# A helical minibinder against a Xanthomonas DUF4265 protein

The surface covered by the binder on the DUF4265 domain-containing protein from Xanthomonas consisted of a helix, a neighbouring strand and nearby loops. It was rich in tyrosines, whose rings offer broad faces for packing, and in acidic side chains.

Target sequence: MTVKYAVVKVSFVCENGQIERMSGISLGEMSYKLDNSPFYFYGISFGDTFKVCENGGDLVFDGVIARSGHSTYRVRIPAGKGYDFFLEHWGSLQDLGCTYEGSDVGPQRLYAIDVPPNADIYRVYELLEQGEKSDVWVFEEGHYFSSD

Starting binder, 84 residues: SRGRGIFRRTMAEVRRILAAADLTEEERSFLLRRLAKRLARKLALYGIDETEAGLRLFERKAREIIEQARKQARAIVRERRARQ

Here is the predicted structure of the unmutated complex.
Amino acid sequence: MTVKYAVVKVSFVCENGQIERMSGISLGEMSYKLDNSPFYFYGISFGDTFKVCENGGDLVFDGVIARSGHSTYRVRIPAGKGYDFFLEHWGSLQDLGCTYEGSDVGPQRLYAIDVPPNADIYRVYELLEQGEKSDVWVFEEGHYFSSD
Amino acid sequence: SRGRGIFRRTMAEVRRILAAADLTEEERSFLLRRLAKRLARKLALYGIDETEAGLRLFERKAREIIEQARKQARAIVRERRARQ
């Protein structure tokens, strides 16, 4: 039997009141698996399981249920730079197993970086710091997974 | 004040990281650098100068606090070894 997956959009209310809409894969009983790396919302990563509540026909994030082991970082490249510049500097993170989300359309120059559970996160963080020191990007941590 | 409260909580976290016996130097350094960057963000968010220059100043000060903590940890370990 093939399991049918429903992908829906879920609203995540950020600390500043802005809303980030992200994809969730239904697991039943108002629980979902996150199918995006967040750009703005803190405290959740790709593959984490979360619950929702309904508000006026919208599904709204209502807490994390289980961790996938992924972590989330974001980089913002300098004004006047584009997607090709990001790609020039991305390779070292890709070599460690990271993936990214972001686009060549949009003025934001922002990329969400997913760090899978088996990646060397100490090295990933070091590379993020080196990029920031070298003015390649600024970075922030969206969520750090600790096994402890 | 909010700034002092954030600072005190951060220093409490630093003390816990320094006291944890099961961390390698690499793990300890990583955790402390994360904490410094998170401190700078919180200070910027809660009423500290939001200009780029002000944010960089607070990040630098957070890193200084963490580096002082590392030096203290190294001195403590050296002193313990000299007594053994």

The starting design met this surface with its second helix. Binder Phe30 lay among target Ile121, Tyr122, Tyr125 and Tyr144, while binder Glu26 and Glu27 rested against target Tyr122. Further along, binder Arg33, Arg34 and Lys37 formed salt bridges with target Glu129, Glu141 and Glu132, respectively, and binder Arg41 leaned on target Tyr42.

All structures and binding effects described here came from computation, not from experiment. A script chose the substitutions, and each variant was compared with its parent, the best design up to that point.

## Helix 2 across the tyrosines and glutamates

Changing binder lysine 37 to methionine lowered predicted affinity. The lysine had paired with target Glu132, packed against Phe139 and donated a hydrogen bond to the Phe139 backbone. Methionine has a similar reach but no charged amine, so the loss of the polar interactions was the likely cause. The variant could not be placed reliably on the target and was dropped.

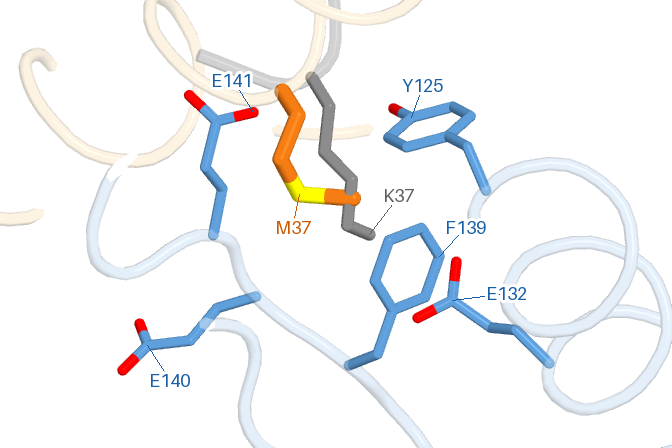
Binder lysine 37 to methionine near target Glu132 and Phe139, with the old side chain in gray, the new one in orange and target residues in blue. Here and below, any dashes link polar atoms that lie close in one sampled model; only those that persist from model to model count as bonds in the text.

Glutamate 26 to isoleucine, phenylalanine 30 to arginine and leucine 31 to isoleucine were together predicted to be damaging. In the parent, binder Glu26 lay against target Tyr122, and binder Leu31 only grazed target Tyr144. Putting a charge where Phe30 had nestled among hydrophobic and aromatic side chains seemed the most costly step, but no dependable complex emerged to support that reading.

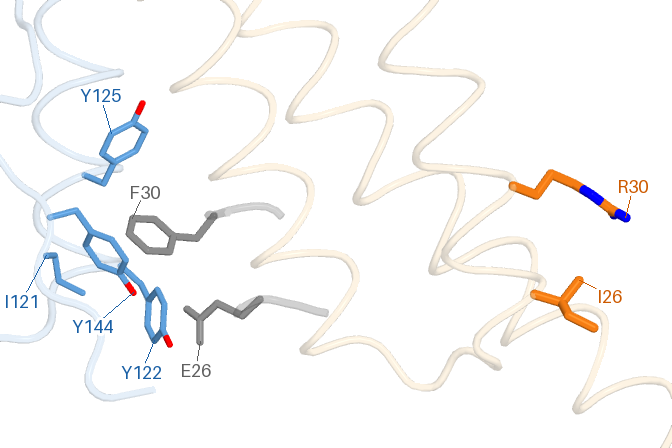
Phenylalanine 30 to arginine and glutamate 26 to isoleucine, overlaid on the parent's pose beside target Ile121, Tyr122, Tyr125 and Tyr144.

With glutamate 26 to glutamine, arginine 34 to glutamate and arginine 41 to lysine, predicted affinity fell. Binder Arg34 had lain along target Tyr125 and Tyr144 while pairing with Glu141, so a glutamate there would be expected to turn attraction into repulsion. The milder substitutions may also have disturbed packing on target Tyr122 and Tyr42. The binding geometry was left uncertain.

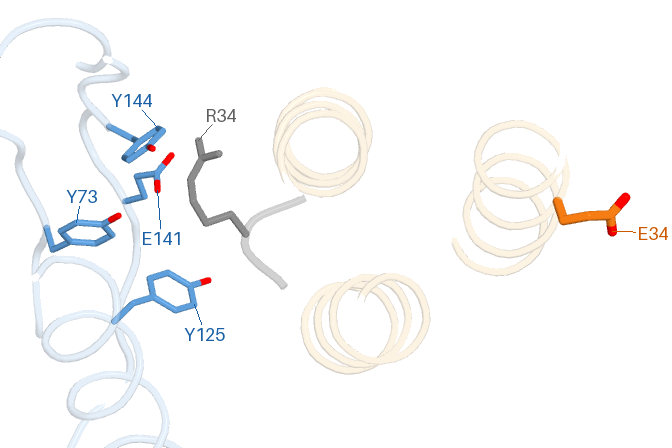
Arginine 34 to glutamate, overlaid on the parent's pose near target Tyr125, Glu141 and Tyr144.

A variant combining phenylalanine 30 to arginine, arginine 34 to lysine and arginine 41 to alanine lost predicted affinity. It gave up the ring within the target's tyrosine cluster, shortened the side chain reaching target Glu141 and removed most of the one touching Tyr42. Without a trustworthy model of the complex, these effects could not be separated. The starting design remained the parent.

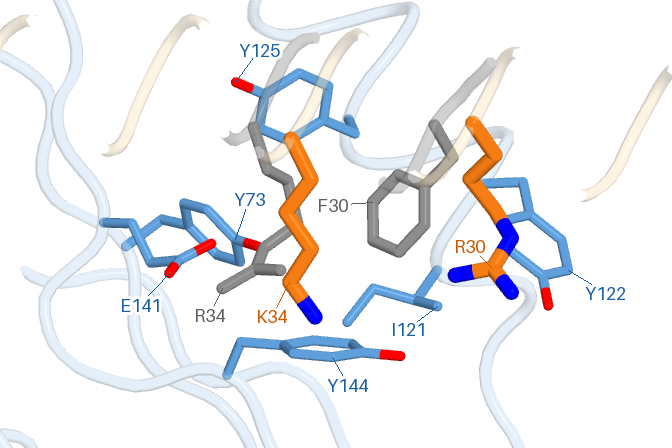
Arginine 34 to lysine and phenylalanine 30 to arginine, overlaid on the parent's pose among target Ile121, Tyr122, Tyr125, Glu141 and Tyr144.

## The Tyr122 edge and positions outside the contact face

Arginine 8 to glutamate, glutamate 26 to arginine and alanine 73 to glycine together raised predicted affinity. Binder Arg26 kept the packing against target Tyr122 and added a salt bridge to Asp120. Reversing the charge beside this acidic edge was the most plausible explanation, since binder positions 8 and 73 had no lasting target contact before or after, though it was never tested alone. All three substitutions were carried forward.

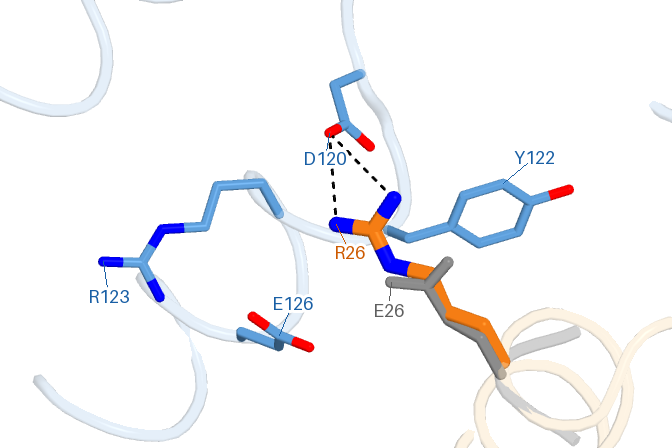
Glutamate 26 to arginine beside target Asp120, Tyr122, Arg123 and Glu126.

Glutamine 72 to asparagine, in helix 3, was predicted to be tolerated, with essentially no change. Neither amide made steady contact with the target, which fitted the lack of response to a shorter side chain. The parent kept its glutamine.

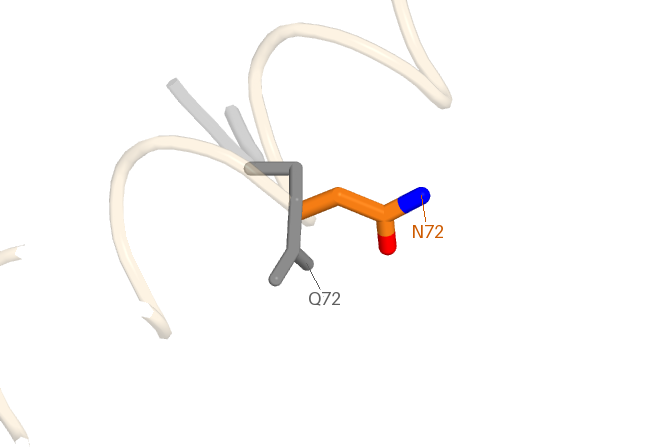
Glutamine 72 to asparagine, with the parent overlaid on the variant's pose and no target residue near enough to draw.

## The central face of helix 2

When glutamate 27 to tyrosine was combined with phenylalanine 30 to leucine and arginine 33 to glutamate, predicted affinity fell sharply. Binder Glu27 had hydrogen-bonded to target Tyr122, and binder Arg33 had paired with target Glu129. The variant had no well-defined placement, but in the parent's geometry it would have set a negative charge against Glu129 and offered the tyrosine cluster a smaller, nonaromatic partner.

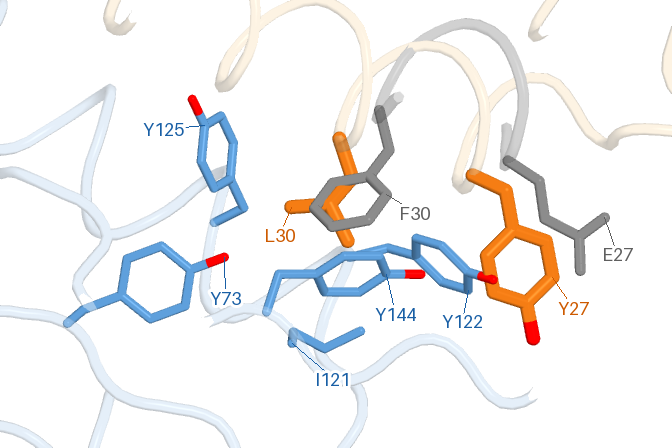
Phenylalanine 30 to leucine and glutamate 27 to tyrosine, overlaid on the parent's pose near target Ile121, Tyr122, Tyr125 and Tyr144.

The set of glutamate 27 to glutamine, arginine 33 to methionine and arginine 41 to tyrosine was predicted to be severely damaging. Methionine could not preserve the salt bridge to target Glu129, and the side chains meeting target Tyr122 and Tyr42 changed as well. No convincing complex was obtained even with binder Phe30 intact, perhaps because too much positive charge had been taken from the face opposite an acidic surface.

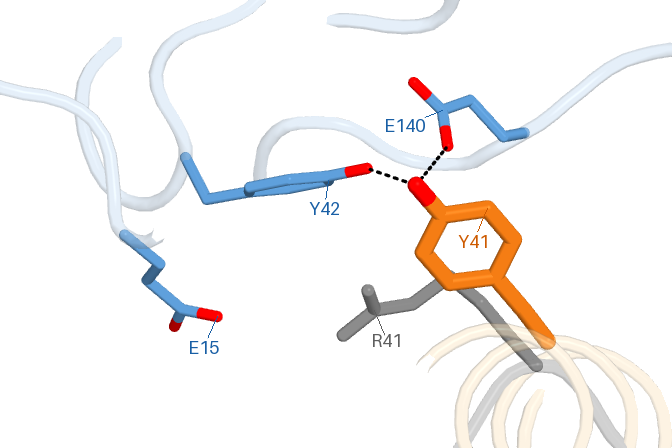
Arginine 41 to tyrosine near target Glu15, Tyr42 and Glu140.

Phenylalanine 30 to tyrosine, arginine 34 to phenylalanine and lysine 37 to alanine brought a large fall in predicted affinity. These substitutions removed the partners of target Glu141 and Glu132, along with the hydrogen bond donor for the Phe139 backbone. An extra aromatic ring apparently could not compensate, although the binder's position was too uncertain to show where the rings went.

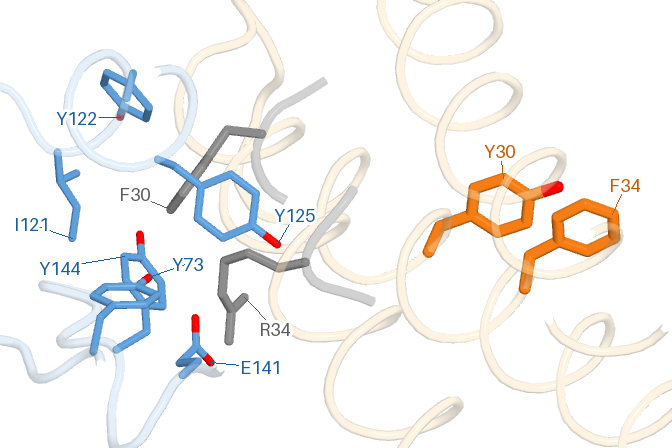
Phenylalanine 30 to tyrosine and arginine 34 to phenylalanine, overlaid on the parent's pose near target Tyr122, Tyr125, Glu141 and Tyr144.

On its own, arginine 33 to lysine was predicted to be damaging. The arginine had both packed against target Glu129 and formed a salt bridge with it, whereas the lysine variant yielded no reliable arrangement. Because the charge was conserved, the result suggested a need for arginine's longer reach or its flat guanidinium group, which can engage both oxygens of a carboxylate.

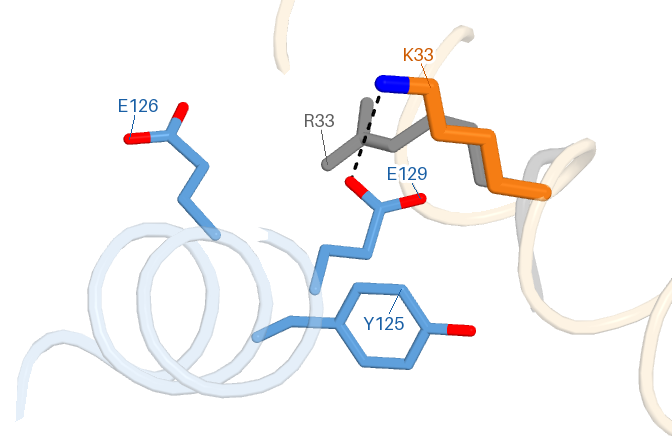
Arginine 33 to lysine beside target Tyr125, Glu126 and Glu129.

After glutamate 27 to alanine, phenylalanine 30 to tyrosine and arginine 41 to glutamine, predicted affinity fell steeply. Alanine could not hydrogen-bond to target Tyr122, and glutamine offered a shorter, neutral side chain to target Tyr42. The added hydroxyl at binder position 30 may also have fitted poorly in the cluster, but the bound structure was unresolved and tyrosine was never tried there alone. The parent stayed unchanged.

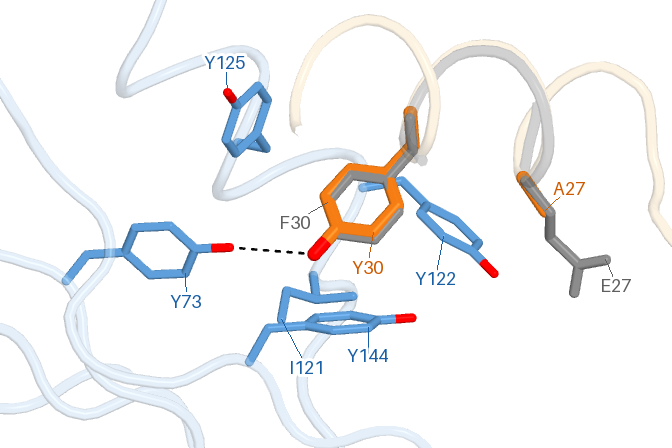
Phenylalanine 30 to tyrosine and glutamate 27 to alanine near target Ile121, Tyr122, Tyr125 and Tyr144.

## Helix 3 and the margins of helix 2

Leucine 57 to glutamate, lysine 61 to arginine and glutamine 72 to asparagine were jointly predicted to be advantageous. None of these helix 3 positions held a steady contact with the target in either design. Elsewhere, binder Arg41 gained a salt bridge to target Glu140, which may have helped, but the contacts did not explain how the substitutions produced it. The change at position 72 had been neutral alone, hinting that the others mattered. All three passed into the new parent.

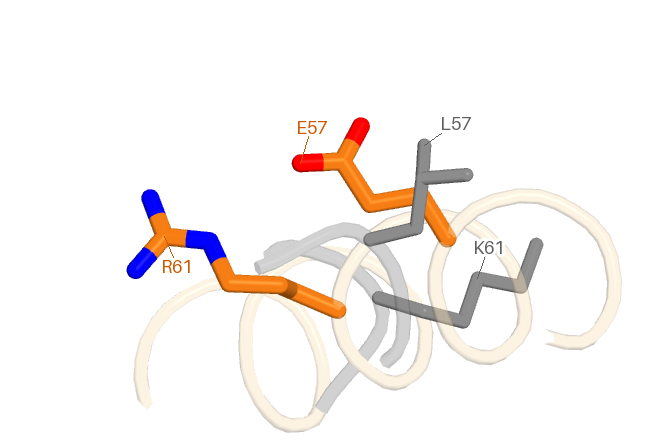
Leucine 57 to glutamate and lysine 61 to arginine, with the parent overlaid on the variant's pose and no target residue near enough to draw.

The single substitution glutamate 27 to phenylalanine made predicted affinity fall a long way. The glutamate had rested against target Tyr122 and hydrogen-bonded to it. Phenylalanine cannot make that bond, and its ring may have crowded the target's tyrosines. With no credible placement of the variant, lost polarity could not be distinguished from added bulk.

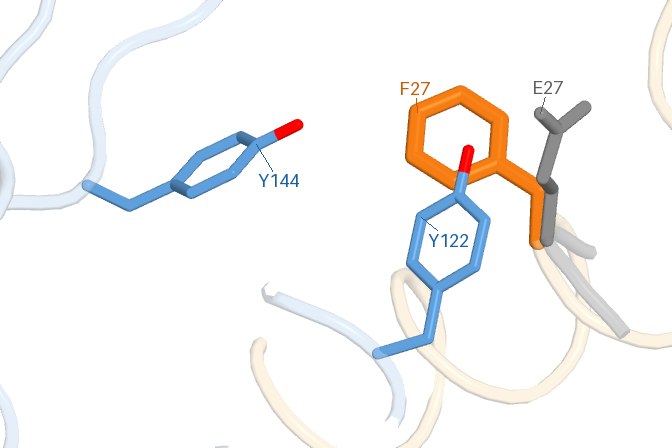
Glutamate 27 to phenylalanine beside target Tyr122 and Tyr144.

With arginine 38 to valine, in helix 2, predicted affinity rose sharply. The arginine had made no persistent target contact, and the valine only brushed target Glu141, but the binder shifted on the surface. In helix 3, binder Arg61 gained a salt bridge to target Glu15, binder Lys71 came against target Asp148, and binder Asn72 against target Tyr144. In exchange, binder Arg26 lost a salt bridge it had made to target Glu126, and binder Glu27 lost its hydrogen bond to target Tyr122.

The benefit probably came from this repositioning more than from the valine's own contact. Removing a long, charged side chain may have let helix 3 settle against the target. This variant became the parent.

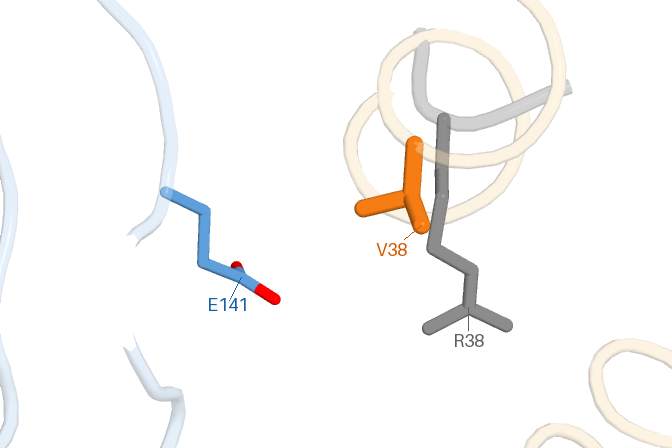
Arginine 38 to valine near target Glu141.

## The target's C-terminal tail and the adjoining tyrosines

Alanine 75 to asparagine left predicted affinity about level. The alanine had touched target Asp148, whereas the asparagine hydrogen-bonded to Ser146 and the backbone of Ser147, also packing against the latter. Binder Lys71 gained contact with target Ser146 and a salt bridge to Asp148, but binder Arg74 and Arg78 lost their bridges to that aspartate. The gains and losses appeared to cancel, and the alanine was retained.

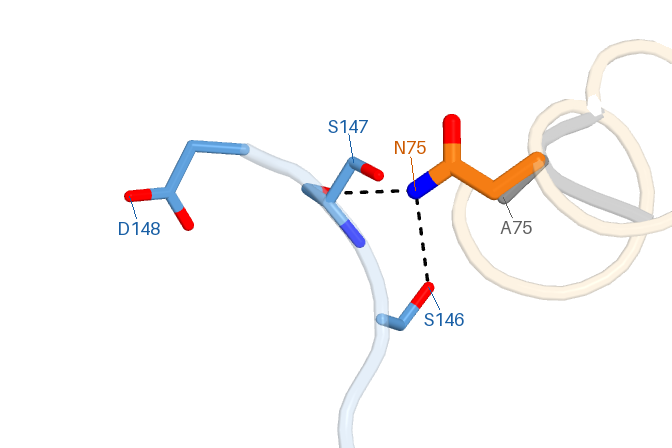
Alanine 75 to asparagine beside target Ser146, Ser147 and Asp148.

Asparagine 72 to tyrosine was predicted to be highly damaging. The asparagine had packed against target Tyr144 and hydrogen-bonded to Ser146, and the tyrosine touched both without making the bond. Binder Arg74 also lost its salt bridge to target Asp148, and binder Arg78 its hydrogen bond to target Ser147. Position 72 had accepted either amide when it lay outside the interface, but now that it met the target, a bulky ring seemed to disrupt the polar network along the tail.

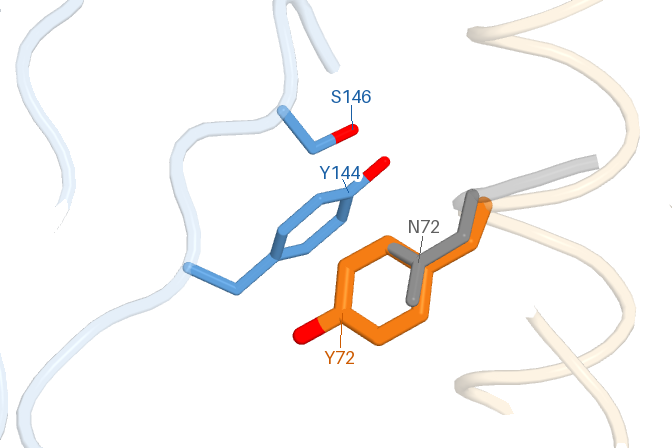
Asparagine 72 to tyrosine beside target Tyr144 and Ser146.

Combining glutamate 27 to tyrosine, phenylalanine 30 to isoleucine and arginine 34 to leucine greatly reduced predicted affinity. Binder Tyr27 still lay against target Tyr122. Binder Ile30 touched target Tyr122 and Glu126 but no longer reached Ile121, Tyr125 or Tyr144, and binder Leu34 kept the tyrosine packing while losing target Glu141.

The binder also moved. Its Arg26 switched from target Asp120 to Glu126, its Arg41 and Leu45 packed against target Tyr42, and its Lys71 and Arg74 lost interactions with target Asp148. A poorly filled aromatic cluster and missing salt bridges plausibly outweighed the new packing, though no one substitution could be blamed. The variant was set aside.

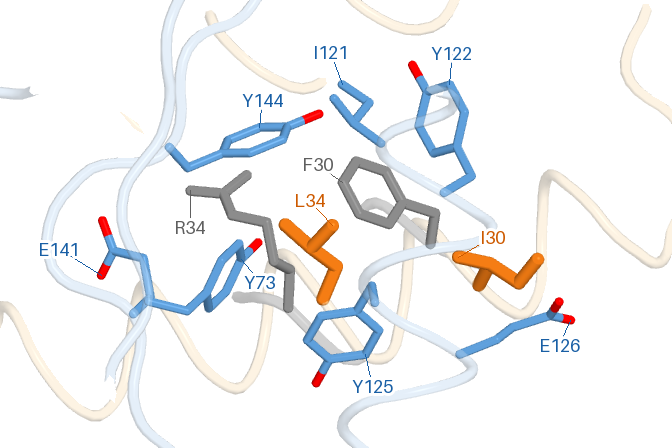
Arginine 34 to leucine and phenylalanine 30 to isoleucine among target Ile121, Tyr122, Tyr125, Glu126, Glu141 and Tyr144.

## The whole interface

The best design was the variant that introduced arginine 38 to valine. It also carried arginine 8 to glutamate, glutamate 26 to arginine, leucine 57 to glutamate, lysine 61 to arginine, glutamine 72 to asparagine and alanine 73 to glycine. Its predicted affinity was far above that of the starting design, and its interface was modelled with confidence.

Final binder sequence: SRGRGIFERTMAEVRRILAAADLTERERSFLLRRLAKVLARKLALYGIDETEAGLREFERRAREIIEQARKNGRAIVRERRARQ

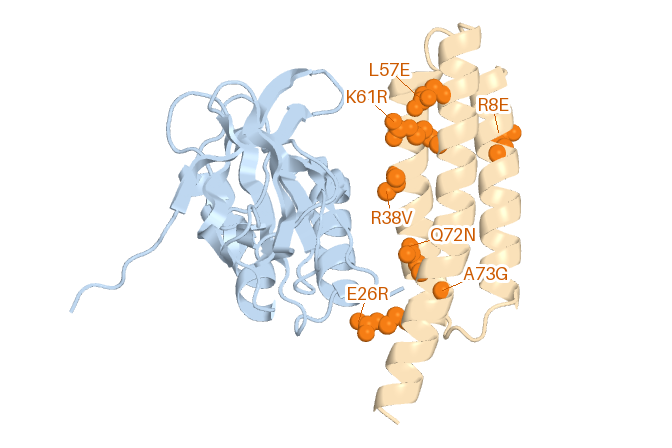
The final complex, with the target in pale blue, the binder in pale orange and side chains that differ from the start as orange spheres.

The predictions favored an aromatic centre surrounded by positive charge. On helix 2, that meant phenylalanine at binder position 30 for the target's tyrosine cluster, arginines at 26, 33, 34 and 41 for target Asp120, Glu129, Glu141 and Glu140, respectively, and lysine at 37 for target Glu132 and the Phe139 backbone. Single substitutions supported binder Glu27, Arg33, Lys37 and the compact Val38, while the evidence for positions 26, 30, 34 and 41 came only from combined changes.

On helix 3, the favored design placed binder Arg61 against target Glu15, a small amide at binder position 72 beside target Tyr144 and Ser146, and binder Lys71, Arg74 and Arg78 around target Asp148. The predictions argued against acidic or nonpolar replacements for the basic residues at 33, 34 and 37, against lysine at 33, against giving up Phe30, and against large aromatic rings at 27 or 72.